# Varying a minibinder against a heptose phosphatase

The target was D,D-heptose 1,7-bisphosphate phosphatase from unclassified Elusimicrobiota.

Target sequence: MKPAVFLDRDGTINHNRPGAYLTHPRNLKLYADAFKALRLIAGLGYQLIVVSNQSGVGRGFMTLARSKAINNKLVSGLRAKGIALDGVYFCPHKPEDKCRCRKPGRGLADEALRHHAIDLRRSLVIGDKVSDMELADALGVRAVFLKSGEGKGQLKKYPEKLKNRVVKTGILAAARWLKNNL

Starting minibinder: SSGLSDEEAREEILRHIKIMEEEFAEVERKVKEKIKKDPVLKEGFLELKDLLETIIREGKEGLKNPAKFIKIARDDFEIFKELVRDLLEKLEQ

This is the structural model for those sequences.
Amino acid sequence: MKPAVFLDRDGTINHNRPGAYLTHPRNLKLYADAFKALRLIAGLGYQLIVVSNQSGVGRGFMTLARSKAINNKLVSGLRAKGIALDGVYFCPHKPEDKCRCRKPGRGLADEALRHHAIDLRRSLVIGDKVSDMELADALGVRAVFLKSGEGKGQLKKYPEKLKNRVVKTGILAAARWLKNNL
Amino acid sequence: SSGLSDEEAREEILRHIKIMEEEFAEVERKVKEKIKKDPVLKEGFLELKDLLETIIREGKEGLKNPAKFIKIARDDFEIFKELVRDLLEKLEQ
């Protein structure tokens, strides 16, 4: 069994505007160092599992097909550069739906655990939101908080929730930290 | 931007659905033997299949309110055509 990194998508792997939804695959733009970061993480023996909240679907800002098309472009773009994602999971619900899959709930990670042989004890979460840190707590795993995406705003808004977290500038810095803290 | 009546939007969405269903059936026929021999290709195709089927299903649901859905339908049709084209090109490599 191999460990996994549970990765947020928006603000972690690809650019997003805080407070906005990515609603079309043509607007998907990966961080320049995401390819190198993901290659490094995979090279350390980690499975790459994307878990994301896509409440734009439940709120009516995009269709389910559009959300899937964005993920398809992400998968295809990484594969073209030699990076295979081991799984991509997302929650289409709005917060008011009180579903089990929306982070910080662990439903998406549990689905990944059912489909992949994951050594959870050595696994971790990387994301730019408090909900990613709380997901890690629910799973009992390590976490790295990113200042990319919404991260700087989250640190300003929720300093007490983040004061004891490993904080990095972006996904490549997180990957390098992981290499040095196996 | 569309100035289409509800009837004109319905007709266009129906036309898109017919085309997409026909092209998807042809794609499935063309990939059938190749995916048996290539597990990575098979996994990628199953994800694409789910996406293409979702586009078609939502198009059919959009017929409940065609004038509201037409802009989504046009974008989805373009996405569908691009995805099919990209797949067919990969199969020729």
């Amino acid at each position: 069994m191999k460990p996994a990194v549970f990765l947020d998508r928006d603000g972690t792997i690809n650019h997003n505007r805080p407070g906005a939804y990515l609603t079309h695959p043509r607007n998907l733009k990966l961080y320049a160092d995401a390819f190198k970061a993901l290659r490094l993480i995979a090279g350390l023996g980690y499975q790459l599992i994307v878990v994301s909240n896509q409440s734009g679907v439940g709120r009516g800002f995009m269709t389910l097909a559009r959300s899937k098309a964005i993920n398809n472009k992400l998968v295809s773009g990484l594969r073209a550069k030699g990076i295979a994602l081991d799984g991509v999971y997302f929650c289409p619900h709005k917060p008011e739906d009180k579903c089990r899959c929306r982070k910080p709930g662990r439903g998406l990670a549990d689905e990944a655990l059912r489909h992949h042989a994951i050594d959870l004890r050595r696994s971790l979460v990387i994301g730019d939101k408090v909900s990613d840190m709380e997901l890690a707590d629910a799973l009992g795993v390590r976490a790295v908080f990113l200042k990319s995406g919404e991260g700087k705003g989250q640190l300003k808004k929720y300093p007490e929730k983040l004061k004891n977290r490993v904080v990095k500038t972006g996904i490549l810095a997180a990957a390098r930290w992981l290499k040095n803290n196996l | 931007s569309s100035g289409l009546s509800d009837e004109e939007a319905r007709e266009e969405i129906l036309r898109h659905i017919k085309i997409m269903e026909e092209e998807f059936a042809e794609v499935e026929r063309k990939v059938k033997e190749k995916i048996k021999k290539d597990p990575v290709l098979k996994e990628g195709f199953l994800e694409l299949k789910d996406l293409l089927e979702t586009i078609i299903r939502e198009g059919k649901e959009g017929l409940k309110n065609p004038a509201k859905f037409i802009k989504i339908a046009r974008d989805d049709f373009e996405i569908f055509k691009e995805l099919v084209r990209d797949l067919l090109e990969k199969l020729e490599q």

Every structure and binding effect described here was computed, not measured.

## 1. Leu91Ala

Leu91, on the binder's third helix, had no stable contact with the target. Mutating it to alanine was predicted to strongly favor complex formation, and this mutant became the incumbent.

Ala91 made no stable contact either, so local contacts did not explain the gain. Elsewhere, binder Val40, Glu47 and Glu82 engaged target Arg79, Asn72 and Lys73, respectively, while binder Leu51 left target Asn72 and binder Glu58 lost its hydrogen bond to target Thr63.

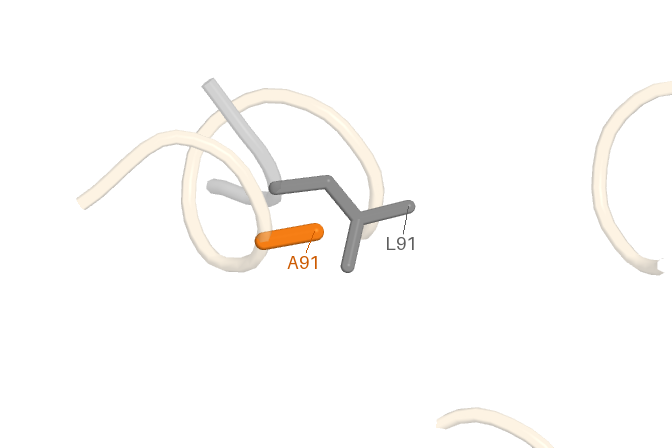
Leu91Ala, with the old side chain gray and the new one orange; target residues, otherwise blue, are too distant to appear. The close-ups each come from a single predicted structure, whose polar contacts are dashed; the text counts only contacts that most of the models share.

## 2. Glu58Ser and Leu83Arg

Glu58, on helix 2, hydrogen-bonded to the backbone of target Leu64 and Ala65, while Leu83, on helix 3, lay against target Ala69, Asn72 and Lys73. Under these mutations, predicted affinity fell sharply.

No reliable complex emerged. Serine may have been too short to reach the backbone, and arginine may have repelled the target's lysines.

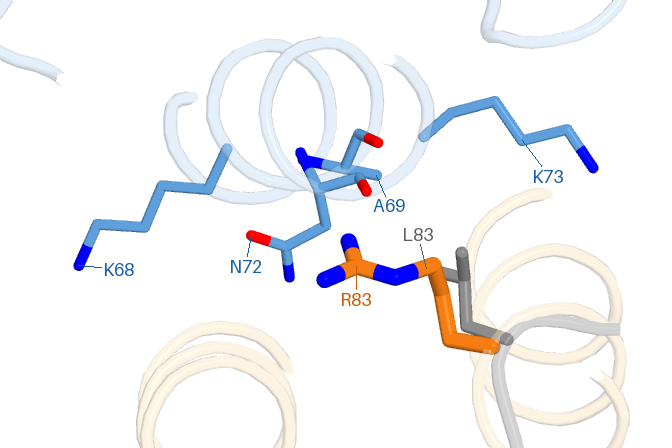
Leu83Arg overlaid on the incumbent's pose, beside target Lys68, Ala69, Asn72 and Lys73.

## 3. Asp75Asn

Asp75, on helix 3, formed a salt bridge with target Arg66. Introducing asparagine brought a steep decline in predicted binding.

The mutant could not be placed with confidence. Asparagine is about the size of aspartate but neutral, so the negative charge was probably what mattered.

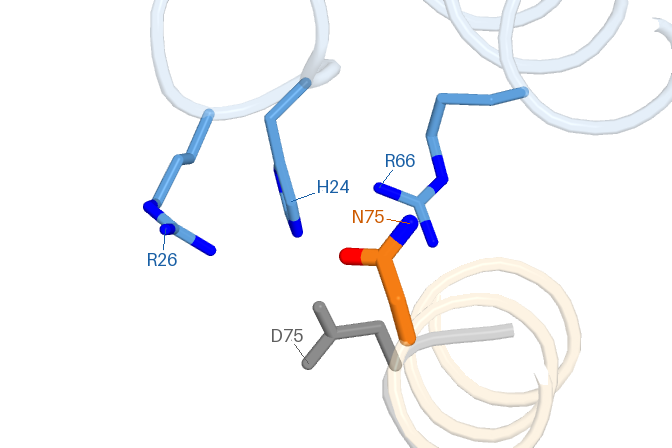
Asp75Asn overlaid on the incumbent's pose, near target His24, Arg26 and Arg66.

## 4. Thr54Asp and Ile55Val

On helix 2, Thr54 nestled against target Leu64, Ala65 and Lys68, hydrogen-bonding to the lysine, while Ile55 only grazed that alanine. With both mutations, the modelled interface became much weaker.

The binding geometry was uncertain. Putting a charge into threonine's snug site may have been costly, though valine could have contributed.

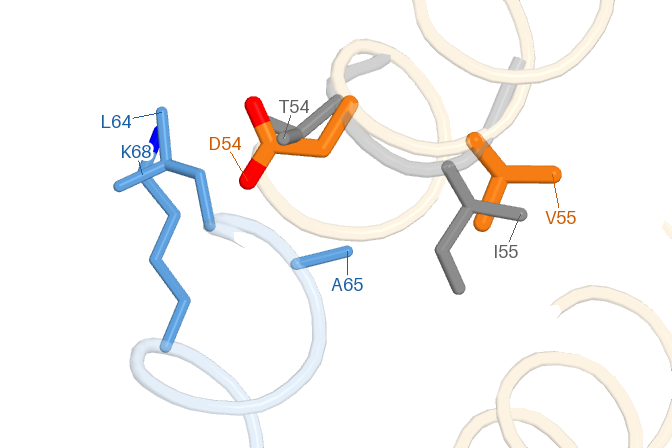
Thr54Asp and Ile55Val overlaid on the incumbent's pose, with target Leu64, Ala65 and Lys68.

## 5. Glu47Gly and Leu83His

Glu47, on helix 2, made a salt bridge to target Arg79 and a backbone hydrogen bond to target Asn72. Binder Leu83 rested on target Ala69, Asn72 and Lys73. Predicted binding came out stronger than the incumbent's, and both mutations were carried forward.

Gly47 kept the backbone bond, and binder Glu43 took over the bridge to target Arg79. His83 touched target Ala69 and hydrogen-bonded to target Asn72, although salt bridges to target Lys73 were lost. Histidine's ability to both pack and bond may have helped, but neither mutation was tested alone.

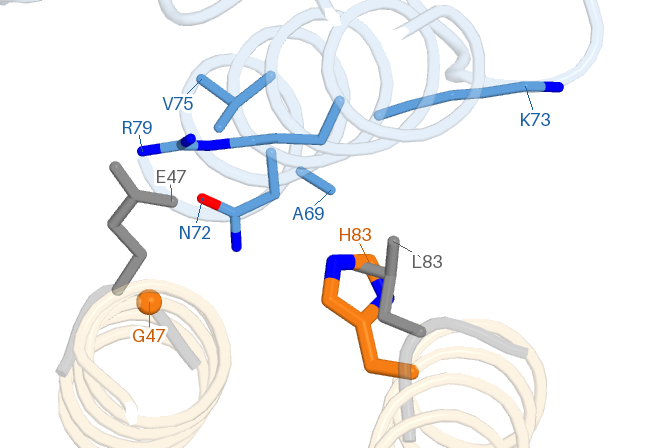
Leu83His and Glu47Gly with target Ala69, Asn72, Lys73, Val75 and Arg79.

## 6. Thr54Leu and His83Tyr

Binder Thr54 and His83 hydrogen-bonded to target Lys68 and Asn72, respectively. Enlarging both was predicted to be highly detrimental to binding.

Leu54 still touched target Ala65 and Lys68 but had no hydroxyl to offer, and Tyr83 merely brushed target Asn72. Binder Asp50 also lost its bridge to target Lys68. The added bulk plausibly disturbed a close polar fit.

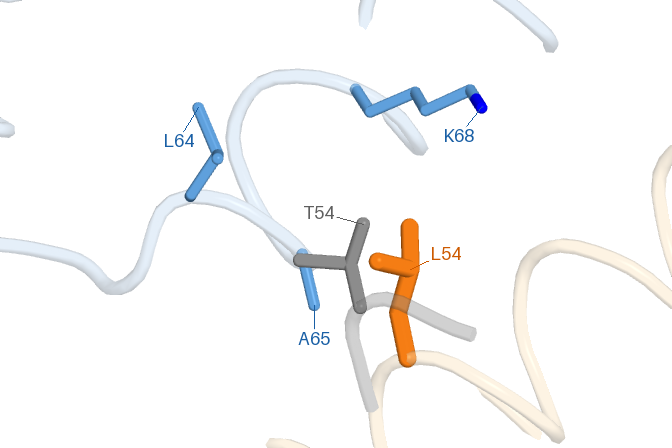
Thr54Leu with target Leu64, Ala65 and Lys68.

## 7. Asp75Asn and His83Ser

Asp75 paired with target Arg66, and binder His83 sat against target Ala69 and Asn72. Together, the mutations were expected to heavily disfavor complex formation.

Asn75 scarcely reached the arginine, and Ser83 had no lasting contact. Asp75Asn had already been damaging alone, so serine's share was unclear.

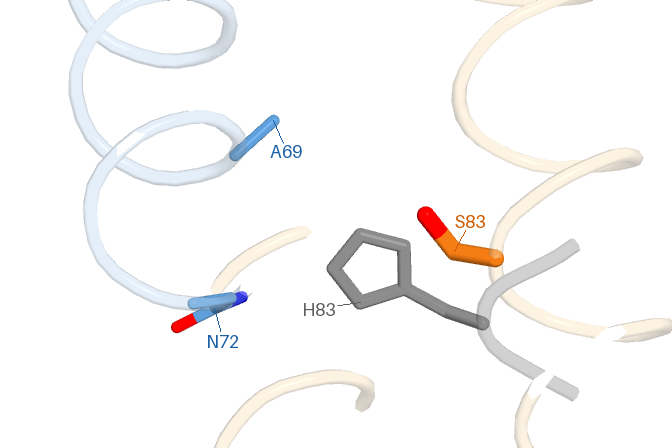
His83Ser with target Ala69 and Asn72.

## 8. Glu43Trp and Asp75Glu

Glu43, on helix 2, touched target Val75 and bridged to target Arg79, while binder Asp75 bridged to target Arg66. Under this pair, computed affinity moved downward.

Glu75 preserved its salt bridge, whereas Trp43 lay against target Val75 and Leu85 without a polar partner. The large ring may have suited that spot poorly, though the two effects were not separated.

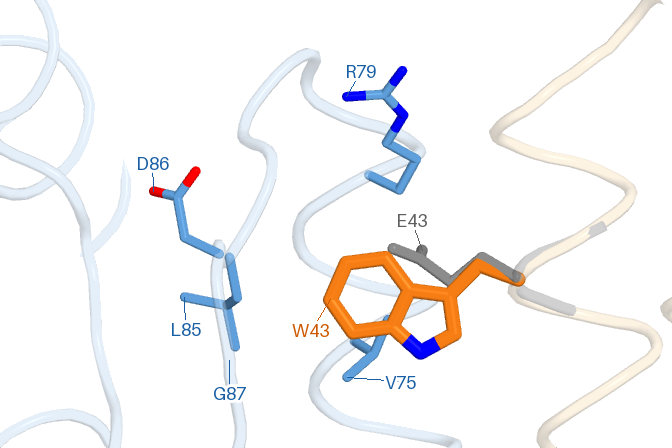
Glu43Trp with target Val75, Arg79 and Leu85.

## 9. Glu43Met and Asp50Lys

These helix 2 acids both formed salt bridges, Glu43 with target Arg79 and Asp50 with target Lys68. Replacing them produced a large drop in predicted binding.

There was no trustworthy pose to inspect. The charge reversal at position 50 was a likely cause, since it would set lysine against lysine.

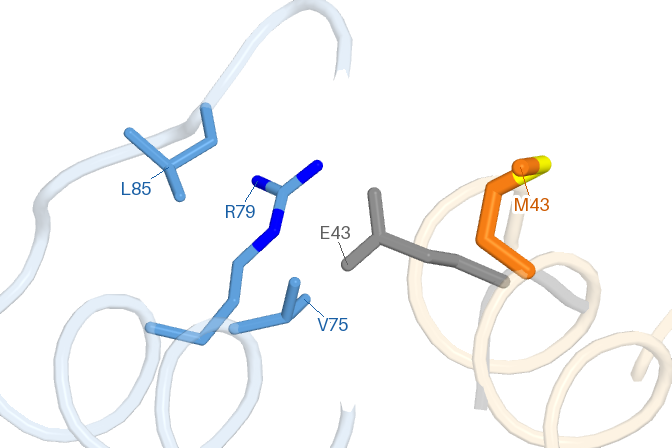
Glu43Met overlaid on the incumbent's pose, near target Val75, Arg79 and Leu85.

## 10. Gly47Asn and Leu51Val

Gly47 bonded through its backbone to target Asn72, and Leu51, a turn along the binder's helix, covered target Ala65 and Ala69. With these mutations, the modelled interface became weaker.

Asn47 kept the bond and pressed against target Asn72, which lost its hydrogen bond to binder His83. Val51 touched target Lys68 instead of the alanines. Valine was perhaps too short to cover them, or the new asparagine crowded its neighbors.

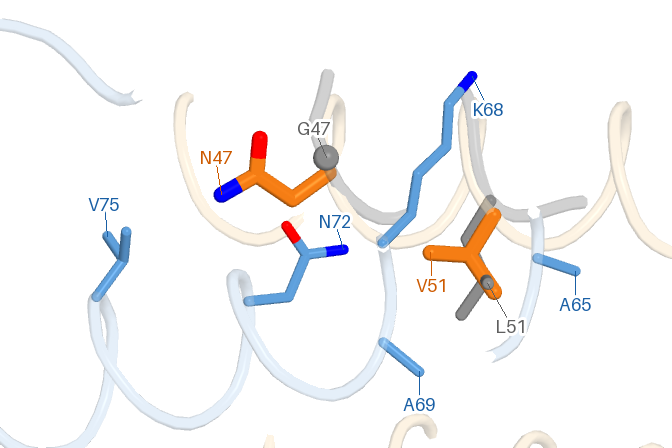
Leu51Val and Gly47Asn with target Ala65, Lys68, Ala69 and Asn72.

## 11. Val40Asp and Thr54Val

Val40, on helix 2, leaned on target Arg79, and binder Thr54 hydrogen-bonded to target Lys68. Predicted binding came out far weaker than the incumbent's.

No convincing arrangement was found. Valine mimics threonine's shape without its hydroxyl, which suggested that the bond mattered, but losing the nonpolar contact at position 40 could also have hurt.

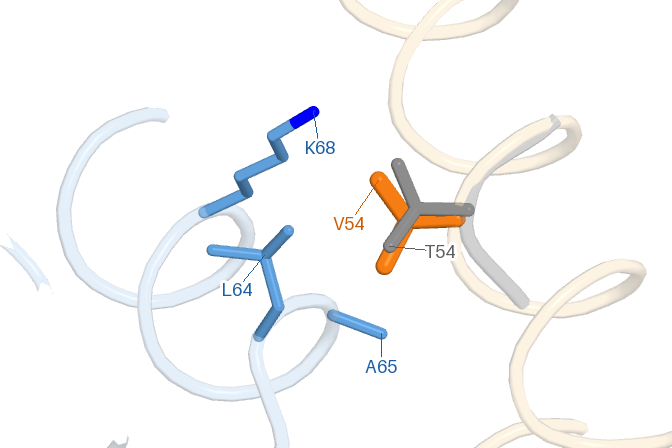
Thr54Val overlaid on the incumbent's pose, with target Leu64, Ala65 and Lys68.

## 12. Glu43Tyr and Asp76Thr

Glu43 contacted target Val75 and Arg79, while Asp76, on binder helix 3, formed a salt bridge with target Arg66. The combination was predicted to be very harmful to binding.

Tyr43 retained only the valine contact, Thr76 had no steady partner, and binder Ile72 came off target Thr63. New hydrogen bonds to target His24 and Ala69 apparently could not make up for the lost charge pairs.

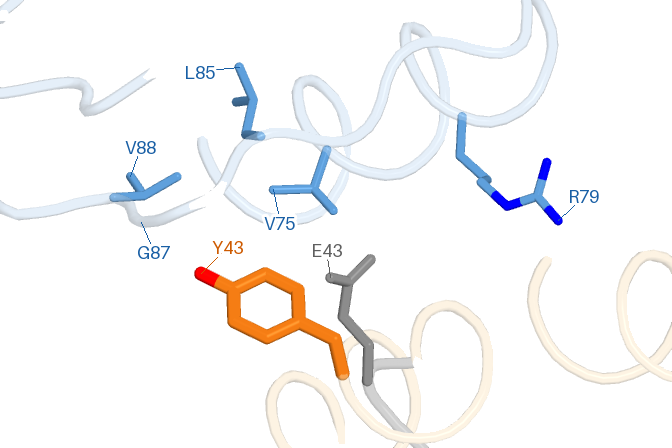
Glu43Tyr with target Val75, Arg79 and Leu85.

## 13. Phe69Met and Asp75Glu

On helix 3, Phe69 had no persistent target contact, and Asp75 paired with target Arg66. These mutations left predicted complex formation essentially unaffected, so the incumbent stayed.

Met69 remained off the interface, and Glu75 kept the bridge. Position 75 seemed to accept either acid, pointing to tryptophan as the likelier problem in mutant 8.

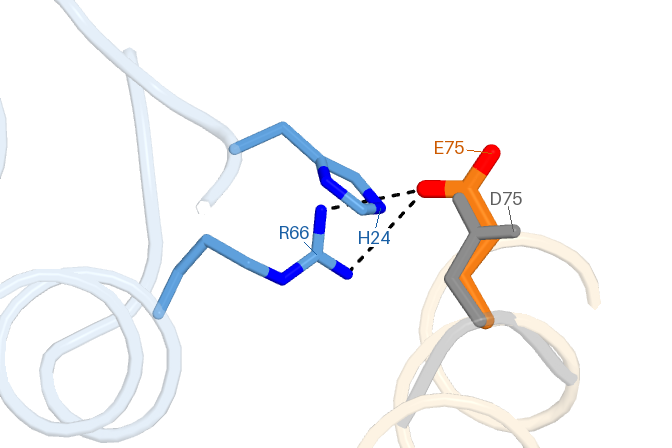
Asp75Glu with target His24 and Arg66.

## 14. Glu58Tyr and Asp76Glu

Glu58 touched target Thr63 and bonded to the backbone of target Leu64 and Ala65, while binder Asp76 bridged to target Arg66. Under these mutations, computed affinity plunged.

The mutant's placement was unreliable. Carboxylates suit the exposed backbone amides at the start of a helix, a role tyrosine probably could not fill, although the longer acid at 76 may also have fitted badly.

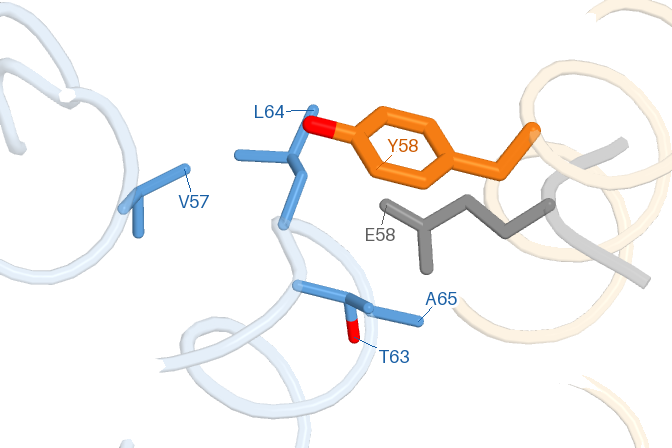
Glu58Tyr with target Val57, Thr63, Leu64 and Ala65.

## 15. Ile55Trp and Asp75Ser

Ile55 lightly touched target Ala65, and binder Asp75 held target Arg66. Introducing tryptophan and serine gave a severe decline in predicted binding.

The complex could not be modelled confidently. Removing the charge at 75 may have been enough, as in mutant 3, leaving tryptophan's effect unknown.

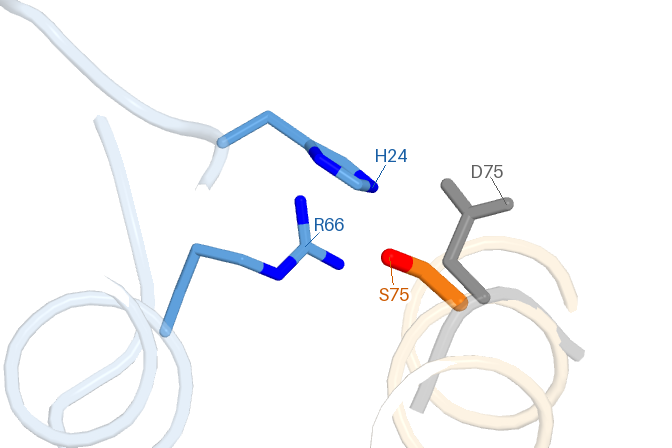
Asp75Ser overlaid on the incumbent's pose, near target His24 and Arg66.

## 16. Glu43Arg and Lys90Tyr

Glu43 touched target Val75 and bridged to target Arg79, while Lys90, near the end of binder helix 3, skimmed target Ser76. With both mutations, the modelled interface became stronger, and this mutant became the incumbent.

Arg43 hydrogen-bonded to the backbone of target Leu85, and binder Tyr90 lay against target Arg79. Binder His83 switched its hydrogen bond to the backbone of target Ala69. Aromatic rings pack well against arginine, so the new contacts together may have outweighed the lost salt bridge.

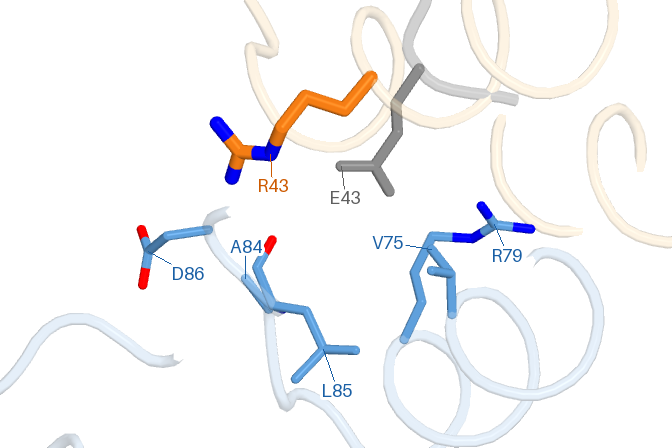
Glu43Arg with target Val75, Arg79, Ala84, Leu85 and Asp86.

## 17. Thr54Glu

Thr54 still sat among target Leu64, Ala65 and Lys68, hydrogen-bonded to the lysine. With glutamate there, predicted binding came out weaker than the incumbent's.

Glu54 touched the same residues but lost the hydrogen bond and formed no salt bridge. A well-placed hydroxyl seemed to serve this site better than an opposite charge.

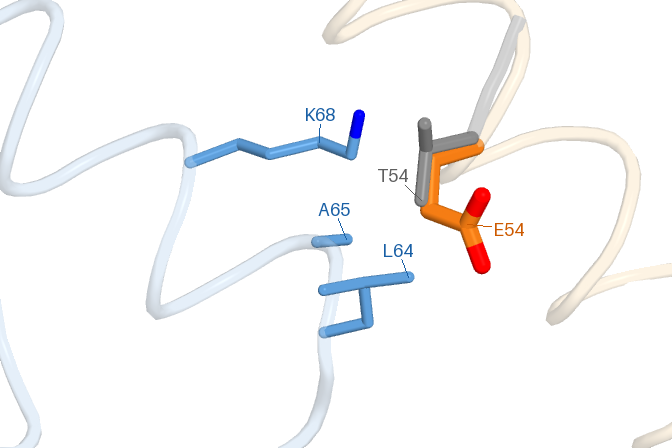
Thr54Glu with target Leu64, Ala65 and Lys68.

## What this target wants from a binder

Mutant 16 was the best overall, with predicted binding far better than the start's. It carried Glu43Arg, Glu47Gly, Leu83His, Lys90Tyr and Leu91Ala.

Final sequence: SSGLSDEEAREEILRHIKIMEEEFAEVERKVKEKIKKDPVLKRGFLGLKDLLETIIREGKEGLKNPAKFIKIARDDFEIFKEHVRDLLEYAEQ

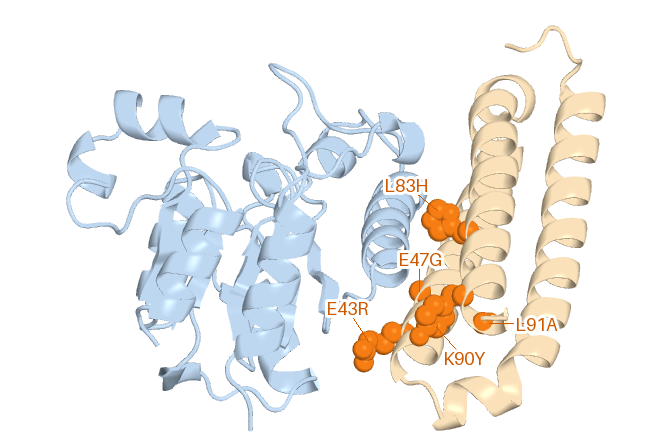
The final complex, with the target pale blue, the binder pale orange and the side chains that differ from the start as orange spheres.

The predictions favored acids facing the target's central positive charges: binder Asp75 and Asp76 at target Arg66, and binder Asp50 at target Lys68. Glutamate appeared tolerable at 75. Along binder helix 2, they favored compact, hydroxyl-bearing Thr54, nonpolar Leu51 over the target's alanines, and Glu58 to cap the target's helix. The evidence was cleanest for binder positions 54 and 75, each mutated alone.

Further along the interface, the favored binder residues came in pairs: Gly47 with His83 around target Asn72, and Arg43 with Tyr90 at target Leu85 and Arg79. Binder Ala91 improved predicted binding without any steady contact.

The predictions argued against neutralizing binder position 75 or replacing Thr54. Less directly, through double mutants, they also disfavored a positive charge at 50, losing the acid at 58 or 76, shortening Leu51, and large aromatic rings at 43.